User: A phenylalanine on one strand of the target lies amid several loop residues of a nanobody. The target is the Sm domain-containing protein from Nematocida ausubeli.

Target sequence: MNGYETLLHFLNKKITILVKCNGEMERVSGKLQGFDEHMNVLLCSKSSTVLYLTKHIIEYILPRENHS

Starting nanobody: EVQLVESGGGLVQPGGSLRLSCTTSTSMSLVRAAGWYRQAPGKQRELVASITSGGRTDYADSMKGRFTISRDNARNTVFLEMNNLTTEDTAVYYCNALVRQRSGMSILYWGQGTQVTVSS

The predicted pose of the binder on its target:
């Protein structure tokens, strides 16, 4: 299963990513609202929607329940 | 901008049926996945059913055999057939669709919702 197919299973579900910002690692959580085949992701948190680029993402932390 | 318009909601008696329609402003060839969600007063929005471009369907466990999602690519429409309705199915029903953009990014869009009320 490729990364795009994996993200499709988590559409509109809360996911967490580990991002590198100014040499420090930061956990960011939000509902998955969009993505592309390069694994860039659009996350929504408290009505704020932010695009995260794959080059800044260290790890995708996906929840155990991956249905619907 | 992609627009989704739901229709077919209304008042129905327990045991009755409704068919909801969700018409997209874009070609269904760009819709990677679509779904129906519902939100009852005081509750979180929950998945009812989803369908992929390849035709794979998924249903919430509580909808077991009562609801059917389908798509009609020629009409740019996604349907939800709801049977054997109970008062617990009363909610606002929303459609969504994951639509591929020219950039290659697929973005999730939502309709404004249609009210379904099940009451004797």
């Amino acid at each position: 299963m490729n990364g795009y197919e994996t993200l499709l299973h988590f559409l509109n579900k809360k996911i967490t990513i580990l991002v590198k910002c100014n040499g420090e690692m930061e956990r960011v959580s939000g509902k998955l609202q969009g993505f592309d085949e390069h694994m860039n992701v659009l996350l929504c948190s408290k009505s704020s929607t932010v695009l995260y680029l794959t080059k800044h993402i260290i790890e995708y932390i996906l929840p155990r329940e991956n249905h619907s | 901008e992609v627009q989704l318009v739901e229709s077919g909601g209304g008042l129905v008696q327990p045991g009755g049926s409704l068919r909801l329609s969700c018409t997209t402003s874009t070609s269904m060839s760009l819709v990677r996945a679509a779904g129906w969600y519902r939100q009852a007063p005081g509750k979180q929005r929950e998945l009812v059913a989803s369908i992929t471009s390849g035709g794979r369907t998924d249903y919430a466990d509580s909808m077991k055999g009562r609801f059917t999602i389908s798509r009609d690519n020629a009409r740019n429409t996604v349907f939800l057939e709801m049977n054997n309705l109970t008062t617990e199915d009363t909610a606002v029903y929303y459609c969504n669709a994951l639509v591929r953009q020219r950039s290659g990014m697929s973005i999730l869009y939502w309709g404004q919702g249609t009210q379904v009320t099940v009451s004797s």

Numbering each chain sequentially, how do the two meet?

Model: That residue is the target's Phe35. The binder's CDR3 runs alongside it, forming backbone hydrogen bonds with target Gln33 and Phe35, while CDR1 reaches a helix bearing target Tyr4 and Leu8. All structures and outcomes here are computed, with a model's assessment of the interface standing in for experiment.

User: Trial 1 is R32G/L108D in the binder. Arg32 rests against target Tyr4, and Leu108 against target Leu11, Asn12 and Gln33. What happens?

Model: It is predicted to bind far worse, with no reliable pose. Glycine gives up the side chain and aspartate puts charge beside target Leu11, so either could be responsible.

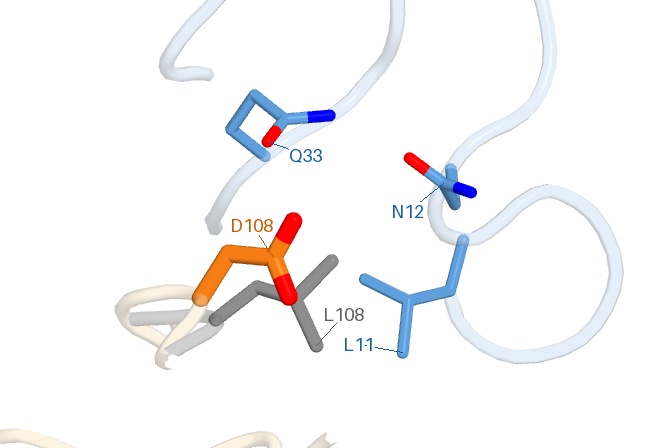
L108D is overlaid on the earlier pose near target Leu11, Asn12 and Gln33, with the old side chain gray, the new one orange and target residues blue. Dashes in these pictures mark polar contacts in a single prediction; the description keeps to bonds found in a majority of the models.

User: Trial 2 pairs R32S/I107R. Besides Arg32, it replaces a CDR3 isoleucine that touches target Leu42.

Model: The predicted effect is strongly negative, and the binder's placement becomes uncertain. Arginine is plausibly a poor partner for that leucine, though serine's shorter reach may also matter.

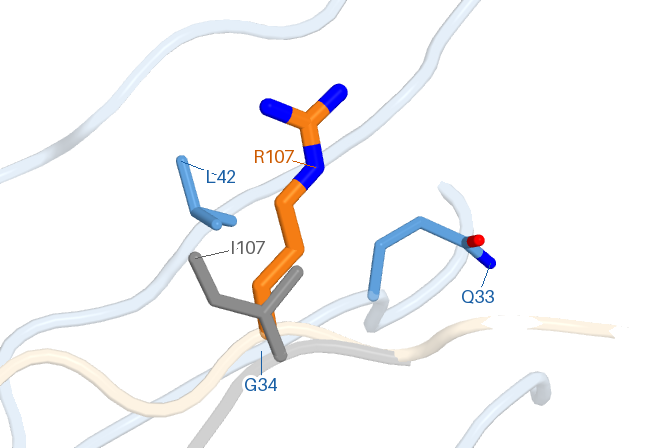
I107R is shown with target Gln33, Gly34 and Leu42.

User: In trial 3, A33S/L98E, Ala33 grazes target Leu8, and Leu98 in CDR3 lies against target Leu11 and Phe35.

Model: This pair is expected to hurt badly. No dependable complex emerges, perhaps because glutamate would have to shed water to sit between hydrophobic side chains.

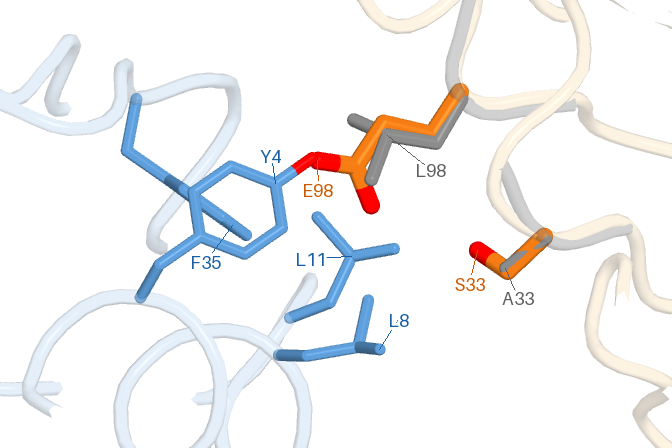
L98E and A33S are overlaid on the earlier pose by target Leu8, Leu11 and Phe35.

User: What about trial 4, M105L/L108Y? Met105 in CDR3 covers target Phe35, Asp36 and Asn40, and Leu108 borders target Leu11.

Model: It is predicted to diminish binding sharply, leaving the pose unresolved. Shape may be the problem: leucine branches where methionine is slender, and tyrosine needs extra room.

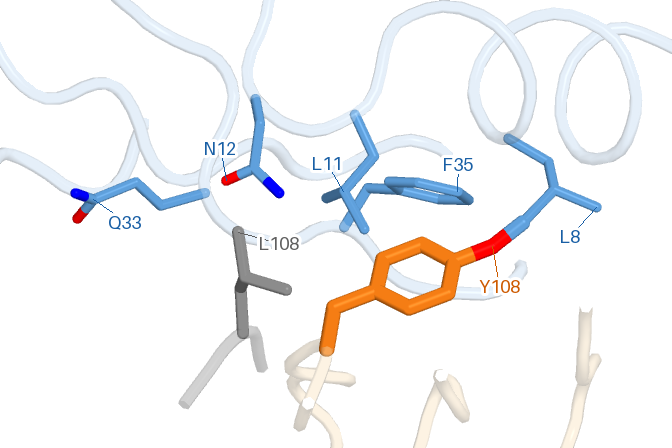
L108Y is shown with target Leu11, Asn12, Gln33 and Phe35.

User: Trial 5 is R32W/D58Y. Arg32 meets target Tyr4, while Asp58 in CDR2 only brushes target His67.

Model: The variant is predicted to bind much worse. Aromatic rings can stack on tyrosine or histidine, but without a trustworthy pose the contacts offer no explanation.

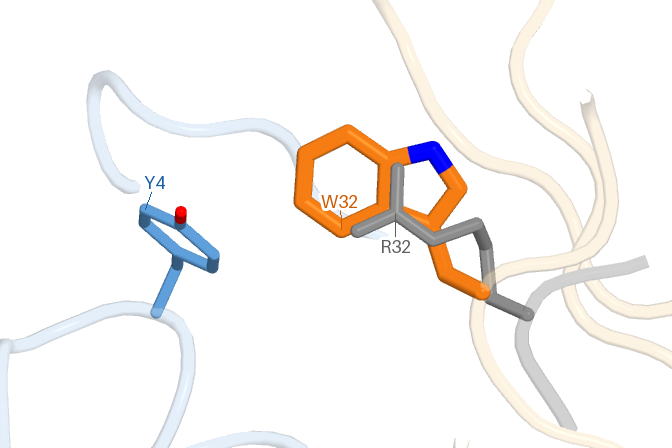
R32W is shown beside target Tyr4.

User: Trial 6, I107Q/L108Q, changes the neighbors that touch target Leu42 and Leu11, respectively.

Model: The predicted effect is heavily negative, with no settled binding mode. Two flexible amides probably cover those leucines less well than the hydrocarbon side chains they replace.

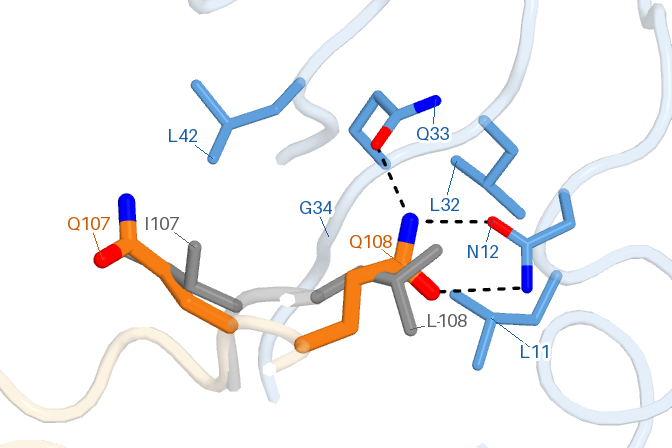
L108Q and I107Q are shown with target Leu11, Asn12, Gln33 and Leu42.

User: Trial 7 is A33L/S103T. Ala33 just reaches target Leu8, and Ser103 in CDR3 has no lasting contact.

Model: Predicted binding is essentially unchanged, so the starting design remains the running best. Leu33 now packs against target Leu8, and Thr103 has no steady partner. Extra hydrophobic contact there seems insufficient.

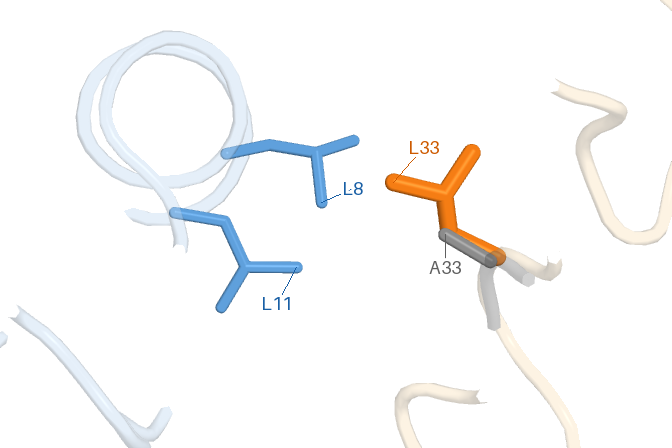
A33L is shown with target Leu8 and Leu11.

User: In trial 8, S106M/L108H, both old residues pair with the target's backbone, Ser106 at Phe35 and Leu108 at Gln33.

Model: These swaps are expected to hurt greatly, and no credible pose remains. Both could still form backbone bonds, so their bulkier side chains may be crowding the strand.

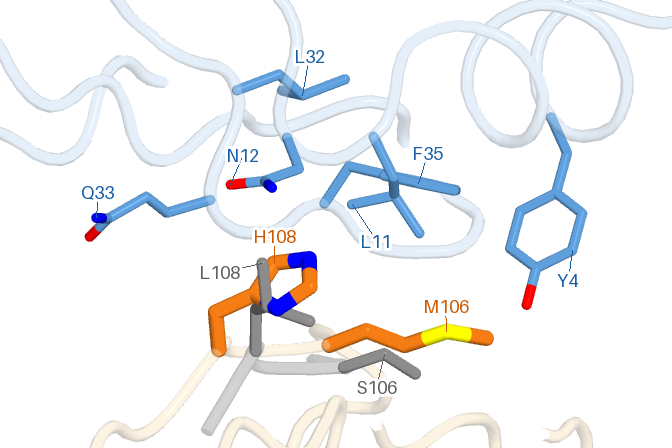
L108H and S106M are shown with target Tyr4, Leu11, Gln33 and Phe35.

User: Trial 9 is A33K/T52I. Ala33 skims target Leu8, and Thr52 in CDR2 has no consistent partner.

Model: This is predicted to boost binding and becomes the running best. Lys33 lies against target Leu8, Ile52 has no steady contact, and the binder's Trp110 loses its contact with target Asn12. Lysine's carbon chain can cover a leucine while its charged tip stays available for polar partners. That may help, but isoleucine's share cannot be separated out.

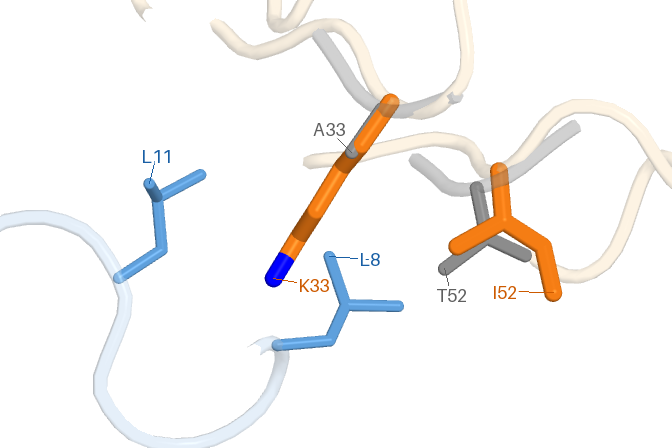
A33K and T52I are shown with target Leu8 and Leu11.

User: From that design, trial 10 makes K33G/M105F. Lys33 touches target Leu8, and Met105 touches target Phe35 and Asp36.

Model: It is predicted to bind far worse, without a convincing pose. Glycine removes the packing on Leu8, and a rigid ring may not settle where methionine can bend.

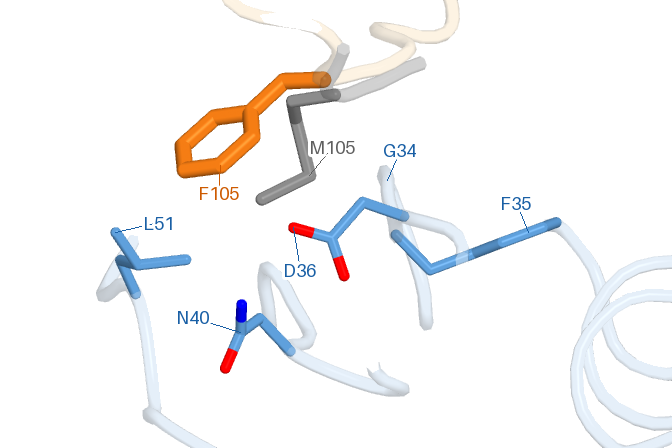
M105F is overlaid on the earlier pose near target Phe35, Asp36 and Asn40.

User: Trial 11 is G104L/S106P. Gly104 lightly touches target Phe35 and Asp36, and Ser106 has the backbone bond to Phe35.

Model: A large negative effect is predicted, and the pose becomes unreliable. Proline lacks a backbone NH and likely disrupts strand pairing, while losing glycine may also strain the loop.

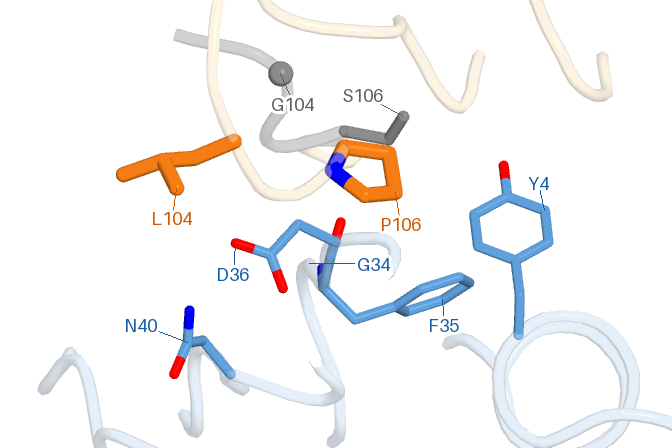
S106P and G104L are overlaid on the earlier pose by target Tyr4, Phe35 and Asp36.

User: How does trial 12, K33G/S103T, fare? Lys33 sits on target Leu8, and Ser103 has no stable contact.

Model: It is predicted to diminish binding severely, with no clear placement. Because S103T was tolerated in trial 7, glycine is the likelier cause. Even alanine supported a pose here, so added CDR1 flexibility may matter alongside lost packing.

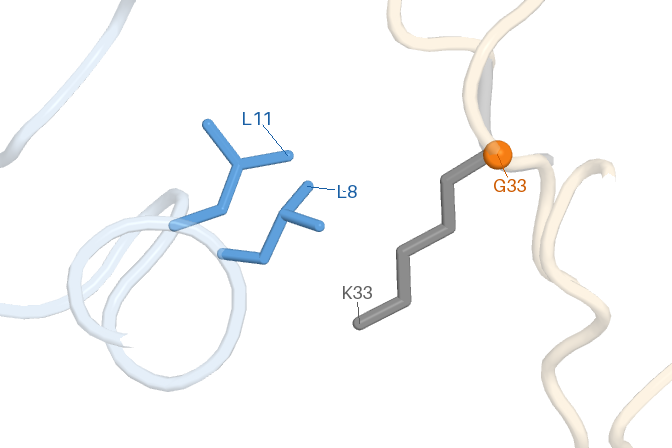
K33G is shown with target Leu8 and Leu11.

User: Trial 13 is S106A/L108T. Ser106 pairs with target Phe35, while Leu108 pairs with target Gln33 and touches Leu11 and Asn12 there.

Model: The pair is expected to help, and it becomes the running best. Both backbone bonds persist, and Thr108 packs only against target Gln33. The binder's framework Tyr37 and CDR3 Asn96 now hydrogen-bond to target Asn12, with Tyr37 also packing on it. Threonine suits strands, and its smaller size may let them approach, though alanine could contribute too.

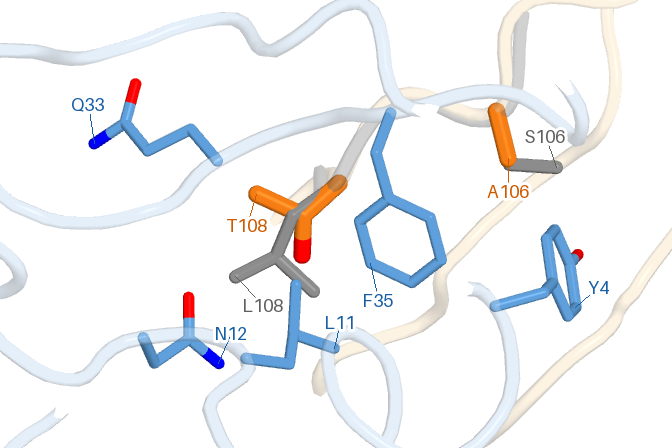
L108T and S106A are shown with target Leu11, Asn12, Gln33 and Phe35.

User: Building on that, trial 14 is R32F/T108H. Arg32 now only grazes target Tyr4 and Leu8, and Thr108 lies along target Gln33.

Model: The variant is predicted to bind much worse, and its pose is uncertain. Histidine may be awkward beside the strand, as in trial 8, but this pair alone cannot assign the cause.

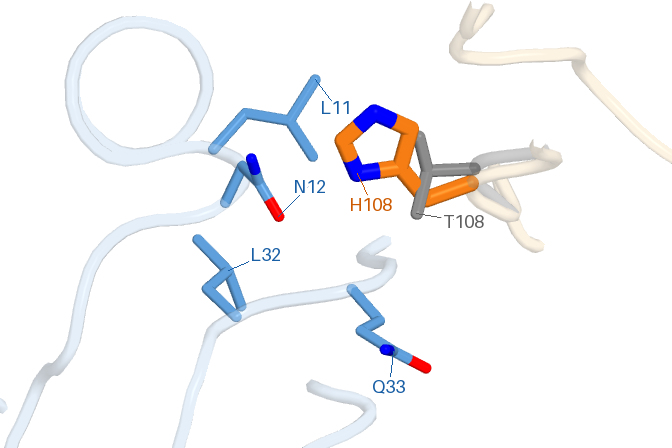
T108H is shown with target Leu11, Asn12 and Gln33.

User: Trial 15 is N96S/A106W. Asn96 hydrogen-bonds to target Asn12, and Ala106 to the backbone of target Phe35.

Model: The predicted effect is strongly negative. Trp106 keeps the backbone bond and spreads over target Tyr4, Phe35, Asp36 and Glu37, and the binder's Met105 gains target Leu51. Ser96, however, hardly reaches target Asn12. The lost hydrogen bond or tryptophan's bulk may outweigh the added contact.

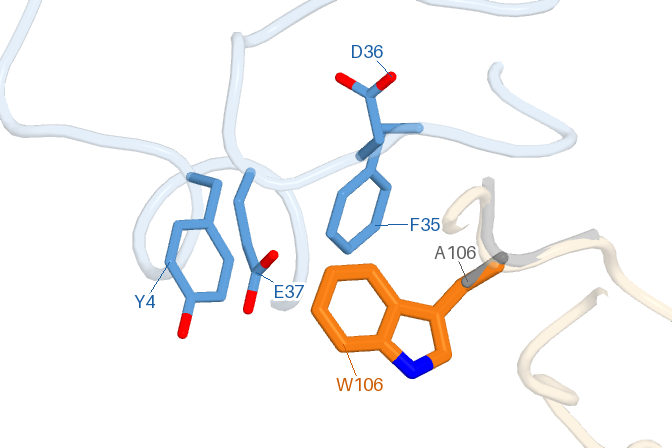
A106W is shown with target Tyr4, Phe35, Asp36 and Glu37.

User: Trial 16 is R32F/T108L, again replacing the arginine near target Tyr4 and the threonine against target Gln33.

Model: It is predicted to bind worse. Phe32 packs on target Tyr4, to which the binder's Gly104 gains a backbone hydrogen bond, and Leu108 regains target Leu11 and Asn12. But the binder's Tyr37 loses Asn12, and Lys33 loses a hydrogen bond that the running best makes to target Leu8's backbone. This fits the idea that leucine obstructs Tyr37, though phenylalanine may contribute. Since trial 14 differs only at position 108, the predictions prefer leucine to histidine there.

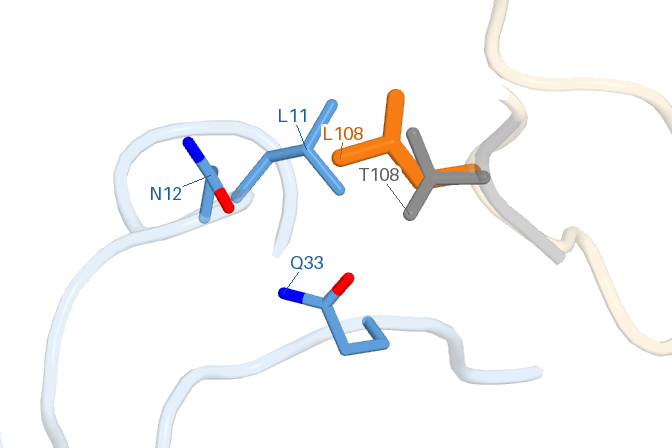
T108L is shown with target Leu11, Asn12 and Gln33.

User: Trial 17 is R32Q/T108K, with Arg32 brushing target Tyr4 and Leu8, and Thr108 paired with target Gln33.

Model: These swaps are expected to hurt substantially, and no firm pose results. A long, charged lysine may fit poorly near target Leu11, though glutamine's role is unresolved.

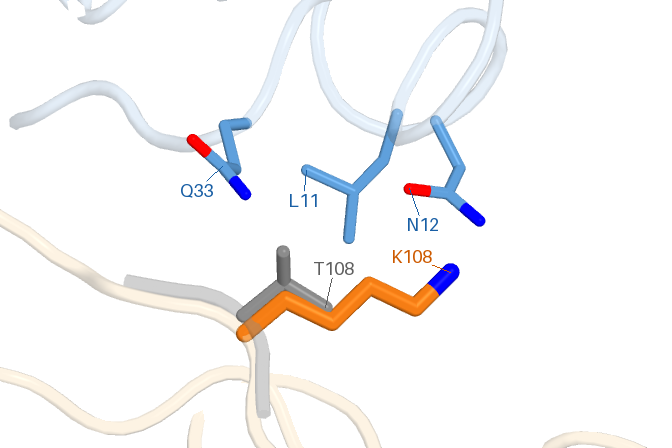
T108K is shown with target Leu11, Asn12 and Gln33.

User: Which design comes out best overall?

Model: The trial 13 design, carrying A33K/T52I/S106A/L108T, is predicted to bind far better than the start, with moderate confidence in its interface. In it, Ile52 also packs on target Leu8, and Trp110 again touches target Asn12.

Final nanobody: EVQLVESGGGLVQPGGSLRLSCTTSTSMSLVRKAGWYRQAPGKQRELVASIISGGRTDYADSMKGRFTISRDNARNTVFLEMNNLTTEDTAVYYCNALVRQRSGMAITYWGQGTQVTVSS

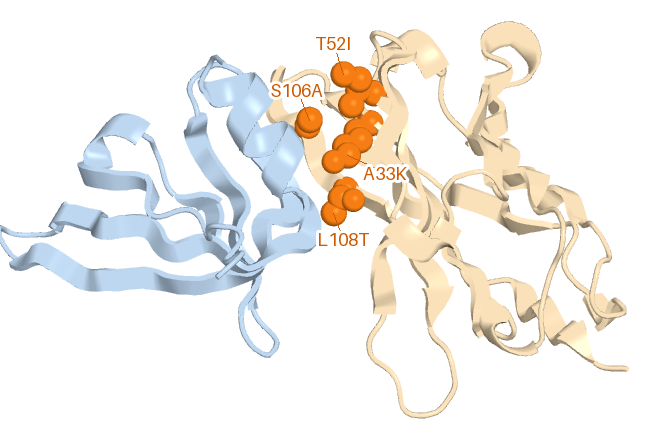
The final complex shows the target in pale blue and the binder in pale orange, with side chains changed from the start as orange spheres.

User: What does this target want from a binder?

Model: The predictions favor a CDR3 that pairs with the backbone of target Gln33 and Phe35 through compact residues, alanine at binder position 106 and threonine at 108. Hydrophobic side chains surround that pairing: Leu98 on target Leu11 and Phe35, flexible Met105 over target Phe35, Asp36 and Asn40, and Ile107 on target Leu42. They also favor hydrogen bonds from the binder's Tyr37 and Asn96 to target Asn12, and Lys33 and Ile52 against target Leu8, with the lysine bonding to its backbone.

They disfavor glycine at binder position 33, charge at 98 or 107, proline or bulk at 106, and rings, charges or glutamine at 108. Arg32 is worth keeping, since every variant replacing it is predicted to bind worse. All swaps came in pairs, so these preferences for single positions remain largely inferences.